# Mutating a minibinder against a bS18 acetyltransferase

The target is [ribosomal protein bS18]-alanine N-acetyltransferase from Candidatus Schekmanbacteria.

Target sequence: MTYDDMDEVLDIEKTSFPSPWTRTMFIAELERKGISFNYIVRTKDAEVKTILGYIVFWYLGEEAQIANIATNPEYLKRGIGEKLMRFSLNKIRALGSKEVFLEVRMSNLPAQSLYKKLGFEVYGIRKKYYSETGEDAILMYKPLAGL

Starting binder: RRFTSAQEALQAQPLYRDNPEYQEIHAKFRARMEELRADGSLTNEERYARAMEIIDDYVEELEVLFNELEEEANQ

The two are predicted to dock like this:
């Protein structure tokens, strides 16, 4: 992910979430070297390379946090979210983290099913975590094997 | 050894896992993040800004501690 990607990323973000991240937040992630890791997936076979999805995760040492993940709404059900998650989990393991955390909307059953498939487990619920909608968050974590 | 970046301090955590001062810093970080998650009054932007502050404080505390411990070990 680079500064040149921001307009396209923000368009996906605004269509994907009730409370989208701002341009300032994405720029801050690009500038937090060594903590923030930012990846995109693009089409390879077209003259116009379209962003299919993106992920931001935070490396916090023995812990990591999935901070944001989105798939382009025009490319849903093509395994893009799974690809981003598997790639990121491999990077996090290589960095040496032992656990990965995320929050997900209670209503987002497809994402919850994906995370359970990837070995994430529910460990809590936080009431009204998403203040703009009043929706609760499901808290999930995944232990990383090998240590 | 000197830790001069956030990533270096974060990568060094396994070396100090049993150190009581590290455990206290880590426990404080976990507690601040949990208090943040429990606060239903924050907008997404406010929550993000608070998370960044908590993480920055955590990394700074780790850098200070680990550099002190490395200096003591080299004396």
């Amino acid at each position: 992910m680079t500064y040149d990607d921001m307009d396209e990323v923000l368009d996906i973000e605004k269509t994907s979430f009730p409370s989208p991240w701002t341009r300032t937040m994405f720029i801050a992630e690009l500038e937090r070297k060594g903590i923030s890791f930012n990846y995109i997936v693009r089409t390879k076979d077209a003259e116009v390379k379209t962003i299919l999805g993106y992920i931001v995760f935070w490396y916090l040492g023995e812990e990591a946090q999935i901070a944001n993940i989105a798939t382009n709404p025009e490319y849903l059900k093509r395994g893009i979210g799974e690809k981003l998650m598997r790639f990121s989990l491999n990077k996090i393991r290589a960095l040496g983290s032992k656990e990965v955390f995320l929050e997900v909307r209670m209503s987002n059953l497809p994402a919850q099913s994906l995370y359970k498939k990837l070995g994430f487990e529910v460990y809590g619920i936080r009431k009204k975590y998403y203040s703009e909608t009043g929706e609760d968050a499901i808290l999930m974590y995944k232990p990383l094997a090998g240590l | 050894r000197r830790f001069t970046s956030a990533q270096e301090a974060l990568q060094a955590q396994p070396l100090y896992r049993d150190n009581p001062e590290y455990q206290e810093i880590h426990a404080k970080f976990r507690a601040r993040m949990e208090e943040l998650r429990a606060d239903g009054s924050l907008t997404n932007e406010e929550r993000y800004a608070r998370a960044m502050e908590i993480i920055d404080d955590y990394v700074e505390e780790l850098e200070v501690l680990f550099n002190e411990l490395e200096e003591e070990a080299n004396q």

All structures and outcomes here are computed predictions, and none has been checked by experiment.

Trial 1. With the starting binder as the template, the best design so far, what does T4I/Q13N/L42V do? Result: The modelled interaction gets much weaker. In binder helix 1, Q13 hydrogen-bonds to the backbone of target L60 and E62, whereas N13, one carbon shorter, has no lasting contact. In the binder's loops, I4 gains packing against target G34 and Y59, and V42 keeps a backbone hydrogen bond to target S131. Lost reach at position 13 is a plausible cause, though other helix 1 contacts also rearrange.

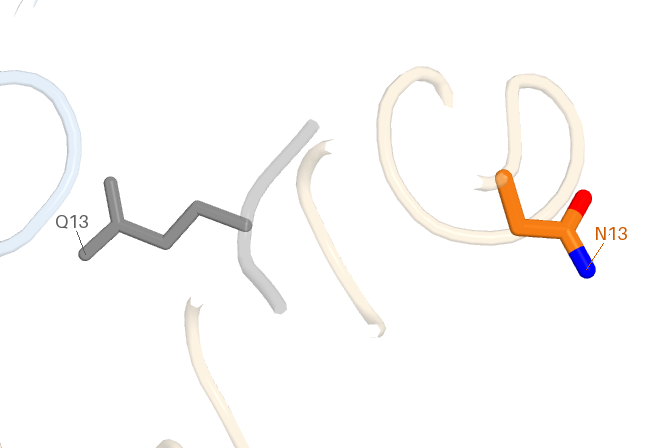
Q13N with the old binder overlaid on the new pose, the old side chain gray and the new orange; target residues, blue in other close-ups, are too distant to appear. Only one of the repeated predictions is pictured each time, with dashes for its possible hydrogen bonds; the text counts only contacts that most of the models share.

Trial 2. How does R30D/L42Q compare with the template? Result: It is a far poorer predicted binder. R30, in binder helix 2, forms a salt bridge with target E63. Aspartate puts a negative charge beside that glutamate, probably turning attraction into repulsion. The binder's Q42 retains the backbone bond to target S131.

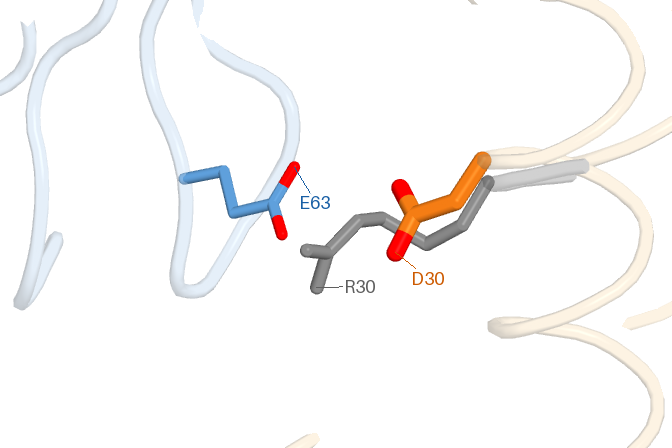
R30D beside target E63.

Trial 3. What follows from T43V/Y48L? Result: The modelled interaction weakens sharply. Y48, in binder helix 3, lies against target W21, M25, E29 and W58, and hydrogen-bonds to E29 and the M25 backbone. Leucine, lacking both ring and hydroxyl, keeps only the packing with M25 and W58. Binder loop position 43 is marginal before and after, making Y48L the likelier cause.

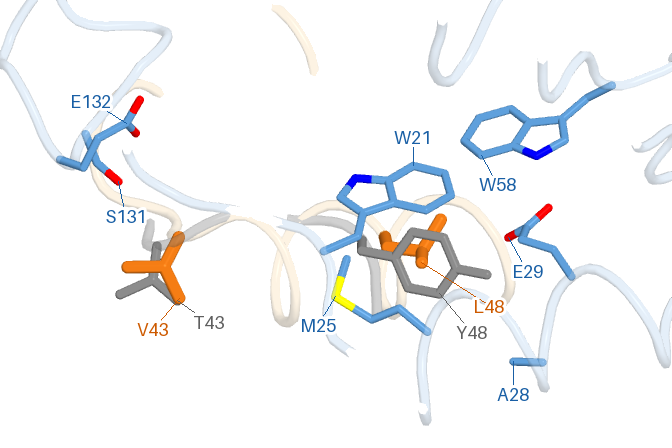
Y48L and T43V with target W21, M25, E29, W58 and S131.

Trial 4. Does R37Q/M52L change the prediction? Result: The modelled interaction is about as strong as before. In binder helix 2, Q37 replaces a salt bridge to target E103 with a hydrogen bond, stays against Y129, and exchanges contacts with Q65 and L139 for packing against R126. Binder E34 loses its salt bridge to that arginine. In helix 3, L52 keeps contact with target R32 but leaves W58. The pair seems tolerated, but is not carried forward.

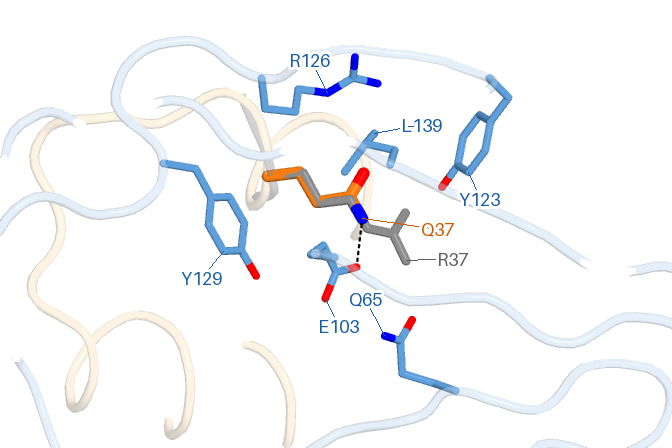
R37Q among target Q65, E103, R126, Y129 and L139.

Trial 5. What is the effect of the loop mutations R17K/L42N? Result: The variant is a poorer predicted binder. Lysine keeps the charge of binder R17 but not its salt bridge to target E62, perhaps because it lacks arginine's reach and broad charged tip. Binder H26 also loses its hydrogen bond to target E63, while N42 preserves the backbone bond to target S131.

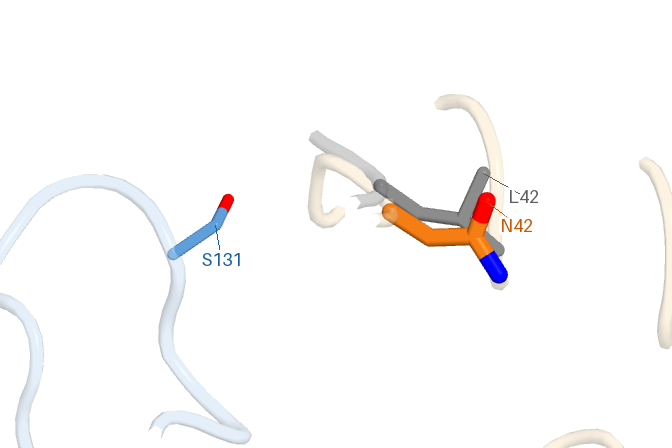
L42N next to target S131.

Trial 6. How does Q7Y/F29I/M52P fare? Result: It is a much poorer predicted binder, and cannot be placed reliably on the target. In the template, Q7 in helix 1 rests against target G34, F29 in helix 2 grazes target L60 and E63, and M52 meets target R32 and W58. Proline lacks the backbone NH that a helix uses, so it may disrupt helix 3, but there are no dependable new contacts to support this.

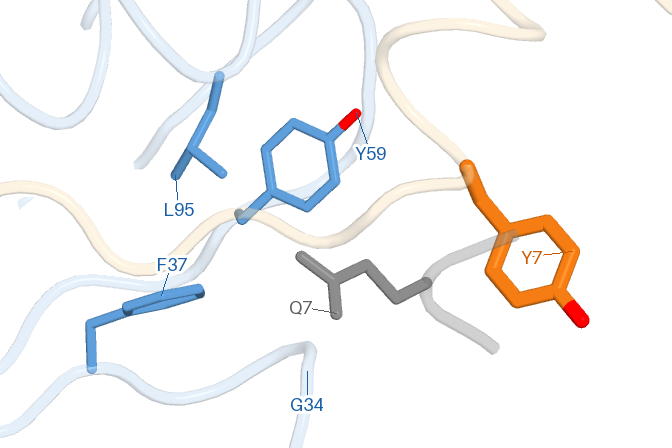
Q7Y overlaid on the template's pose, near target G34, F37, Y59 and L95.

Trial 7. What happens with Q7L/M52H/I55D? Result: The modelled interaction becomes far weaker, with no trustworthy arrangement of the complex. I55, in binder helix 3, normally sits against the hydrophobic target residues I35, W58 and L60. Burying a charged aspartate there would probably be costly, though the mutations at 7 and 52 also replace packing residues.

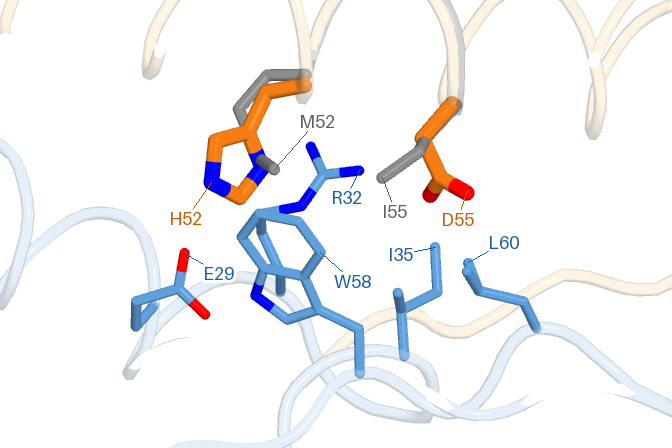
I55D and M52H overlaid on the template's pose, with target E29, R32, I35, W58 and L60.

Trial 8. Where does Q13N/R30Q/M52L stand against the template? Result: This is a far poorer predicted binder, and its position on the target is uncertain. It shortens the binder side chain that reaches the backbone of target L60 and E62, and removes the charge paired with target E63. Since M52L is tolerated alongside R37Q in trial 4, suspicion falls on the other two mutations.

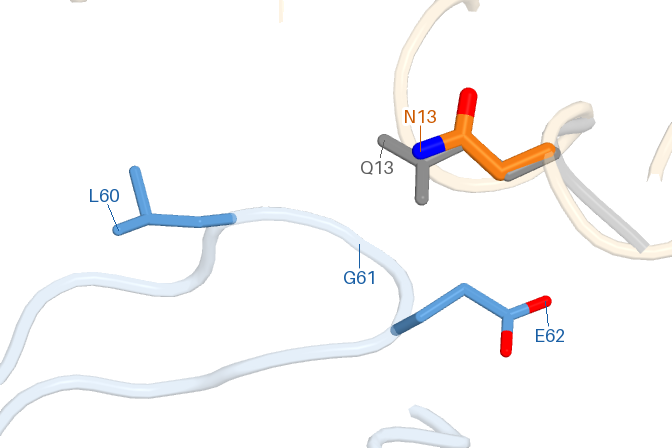
Q13N with target L60, G61 and E62.

Trial 9. What does G40T/I55F do? Result: The modelled interaction gets weaker. T40, in a binder loop, gains packing against target K128, while F55 keeps target W58 and L60 but loses I35. Binder A51 also leaves target W58, and binder R37 and Y48 each lose a hydrogen bond. The bulky ring may unsettle helix 3, a cost that a new salt bridge from binder R30 to target E99 apparently does not repay.

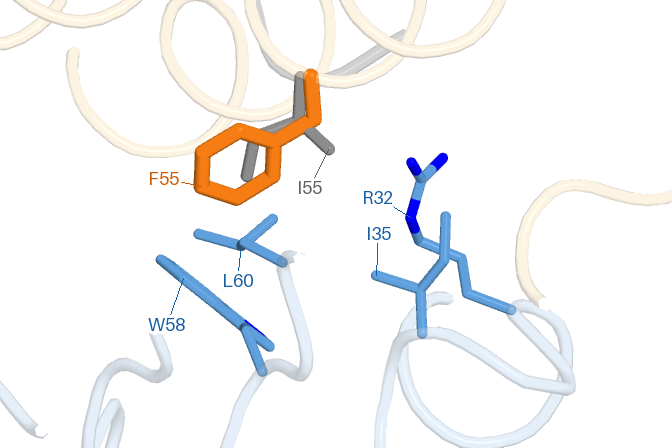
I55F among target R32, I35, W58 and L60.

Trial 10. How does the design respond to H26R/M52L? Result: It is a better predicted binder and becomes the template. In binder helix 2, R26 turns histidine's hydrogen bond with target E63 into a salt bridge. Binder Y22 gains a hydrogen bond to target E62, and binder R30 a salt bridge to target E99. L52 again keeps target R32 and gives up W58. A fully charged side chain facing this acidic patch plausibly explains the gain, although H26R is not tested alone.

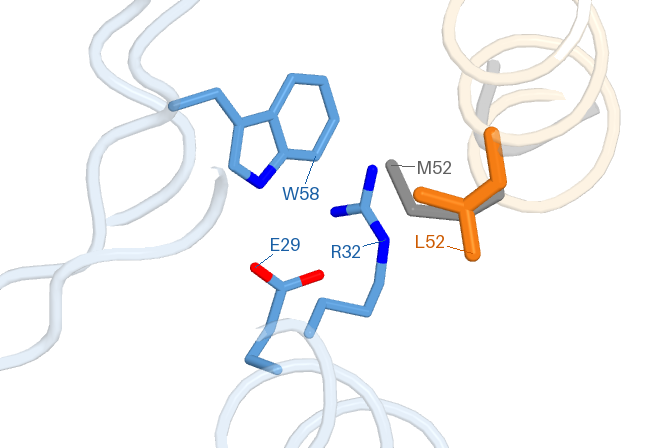
M52L with target E29, R32 and W58.

Trial 11. On this template, what comes of L42I/Y48F/D56A? Result: The modelled interaction is much weaker. Binder F48 packs against the same target residues as tyrosine, but loses the hydrogen bonds to target E29 and the M25 backbone. I42 keeps the binder loop's backbone bond, and D56, in helix 3, only brushes target R32 in this template. That points to the missing hydroxyl, without isolating it.

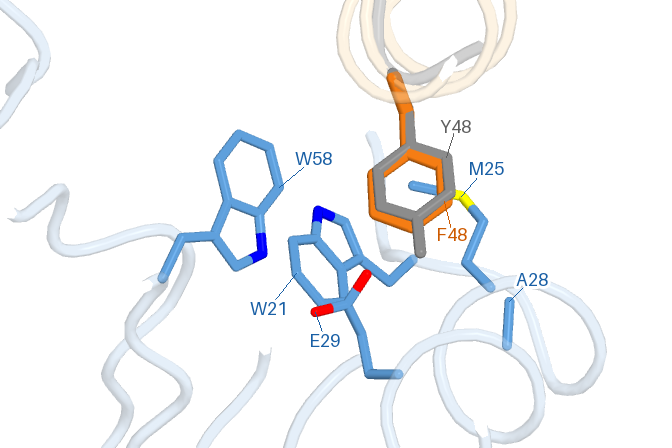
Y48F among target W21, M25, A28, E29 and W58.

Trial 12. What about Y22N/I55Y? Result: The pair makes a far poorer predicted binder. N22, in binder helix 2, loses the hydrogen bond to target E62. Y55 retains packing with target I35, W58 and L60 and adds a bond to the Y59 backbone, yet binder Q13 loses its bond to target L60 and binder R30 its bridge to target E99. As in trial 9, a ring at 55 may disturb the fit elsewhere, though Y22N could matter as much.

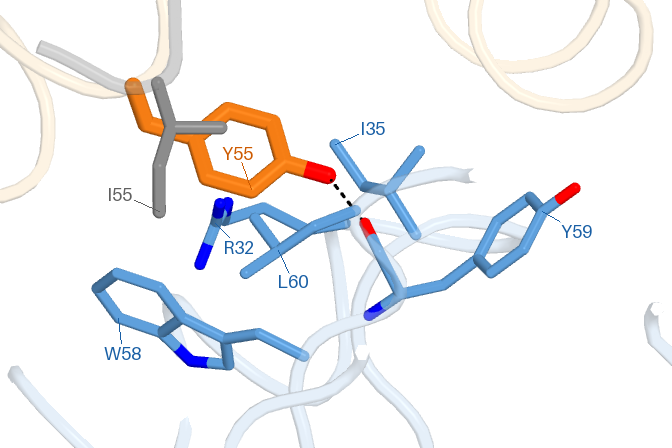
I55Y with target R32, I35, W58, Y59 and L60.

Trial 13. Does L10M/R30K alter the modelled interaction? Result: It gets far weaker. In binder helix 1, M10 keeps target Y59 and L60 but trades G61 for I35, and nearby binder Q13 loses its contacts with target G61 and E62. K30 scarcely reaches target E63, and arginine's salt bridges to E63 and E99 disappear. Charge alone seems insufficient at position 30, but either mutation could drive the decline.

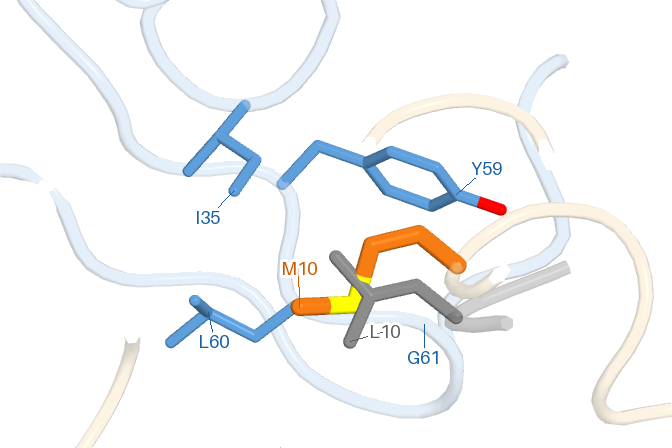
L10M beside target I35, Y59, L60 and G61.

Trial 14. How does Q13M/F29M compare? Result: It is a poorer predicted binder. Binder M13 still lies against target G61 and E62, but has no amide to hydrogen-bond with the target backbone. Binder L10 and Q11 also lose some packing, while position 29 stays peripheral. The lost hydrogen bonds probably outweigh a new salt bridge from binder R26 to target E62.

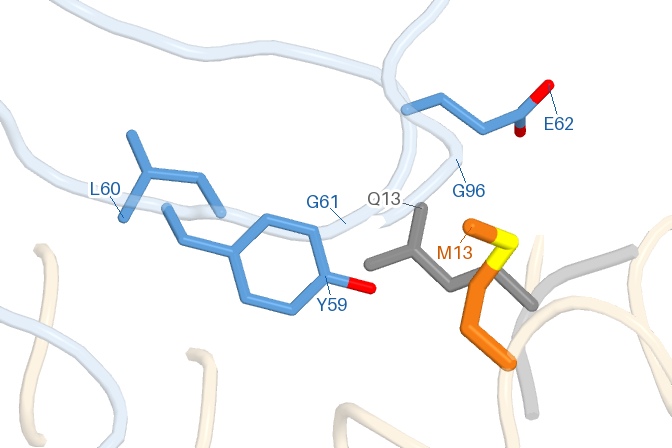
Q13M near target Y59, L60, G61 and E62.

Trial 15. What is the outcome of Q7L/L42M/Y48F? Result: The modelled interaction weakens greatly, and no reliable pose emerges. As in trial 11, the binder lacks the hydroxyl that bonds to target E29 and M25. This fits an important role for tyrosine, but the uncertain structure cannot separate it from the changes in helix 1 and the loop.

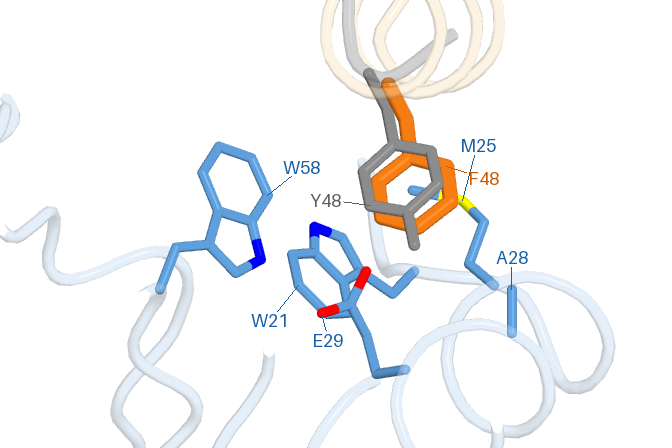
Y48F with target W21, M25, A28, E29 and W58.

Trial 16. What does E8Q/M33R/R37Q do? Result: The modelled interaction gets stronger, and all three mutations join the template. In binder helix 2, M33 has no persistent target contact, whereas R33 forms a salt bridge with target E63. Q37 hydrogen-bonds to target E103 and lies against R126 and Y129, as in the neutral trial 4. Binder position 8, in helix 1, makes no steady contact either way. The new bridge is the most direct explanation, though the mutations may act together.

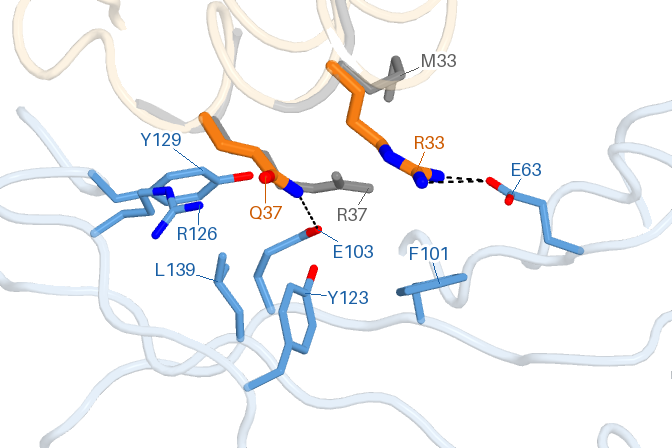
R37Q and M33R with target E63, E103, R126 and Y129.

Trial 17. How does R17E/R33Q/T43F fare on this template? Result: The variant is a poorer predicted binder. E17 loses the binder loop's salt bridge to target E62, Q33 loses the bridge to target E63, and binder Y22 no longer bonds to E62. F43, like threonine, only skims target S131. Removing positive charge opposite the acidic patch is the likely cost.

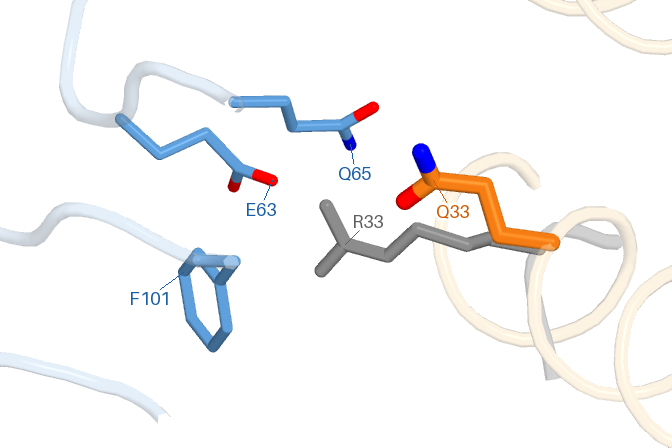
R33Q near target E63, Q65 and F101.

Trial 18. What follows from L10M/L42S/E45N? Result: The modelled interaction gets much weaker, and the binder shifts on the target. M10 loses leucine's packing with target Y59, L60 and G61, and binder A6, Q7 and Q11 lose contacts as F3 and T4 gain them. S42 lacks the backbone bond to target S131, while position 45 in helix 3 remains marginal. Together with trial 13, this suggests that branched leucine seats helix 1 better than flexible methionine.

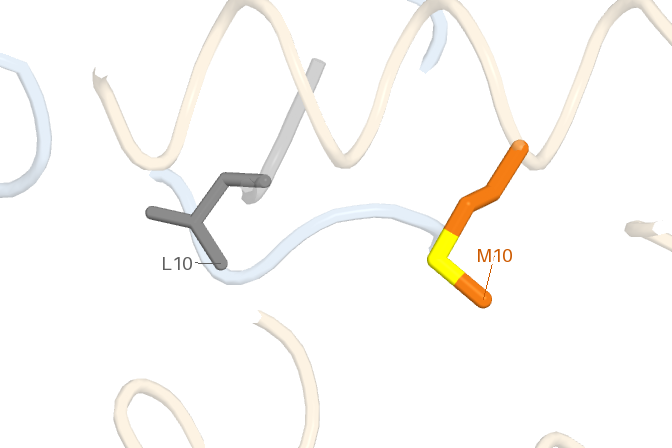
L10M with the old binder overlaid on the new pose and no target residue near enough to draw.

Trial 19. What happens with F29M/R47F/D56Y? Result: It is a much poorer predicted binder. In binder helix 3, F47 packs against target R126 and Y129 but cannot supply arginine's hydrogen bond to the Y129 backbone. Y56 rests against target R32, with which D56 forms a salt bridge in this template. Binder position 29 still hardly participates, so exchanging polar bonds for aromatic packing probably accounts for the loss.

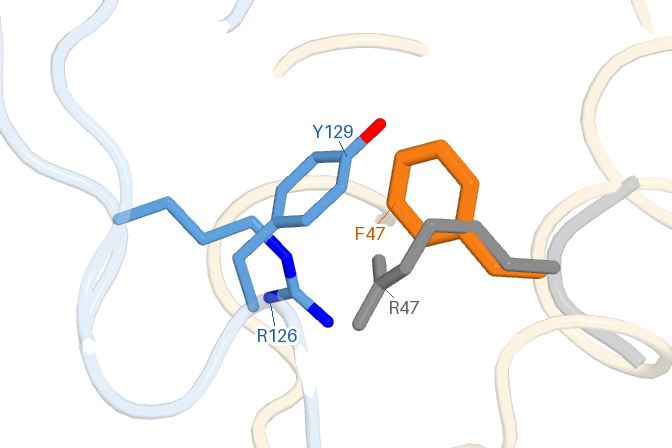
R47F beside target R126 and Y129.

The best design overall is the template from trial 16, a better predicted binder than the start, with a confidently modelled interface. It carries E8Q/H26R/M33R/R37Q/M52L.

Final binder: RRFTSAQQALQAQPLYRDNPEYQEIRAKFRARREELQADGSLTNEERYARALEIIDDYVEELEVLFNELEEEANQ

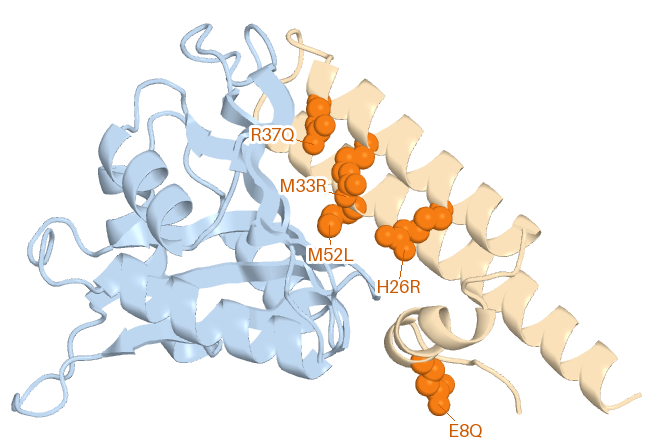
The whole final complex, with the target pale blue, the binder pale orange and the side chains that differ from the start as orange spheres.

The predictions favor arginines facing the target's acidic E62 and E63, at binder positions 17, 26, 30 and 33, supported by a hydrogen bond from Y22. In helix 1 they favor leucine at 10 against target Y59, L60 and G61, and glutamine at 13, which has both the length and the polarity to bond to the target backbone. In helix 3 they favor tyrosine at 48 for its ring and hydroxyl, a compact hydrophobic isoleucine at 55, arginine at 47 for the backbone of target Y129, and aspartate at 56 opposite target R32. Binder position 37 accepts arginine or glutamine, and 52 methionine or leucine.

Because every trial combines mutations, these preferences are inferences. They argue against lysine, neutral or acidic replacements for the arginines at the acidic patch, methionine at 10, a shorter or nonpolar side chain at 13, loss of the hydroxyl at 48, aspartate or an aromatic ring at 55, and proline within helix 3.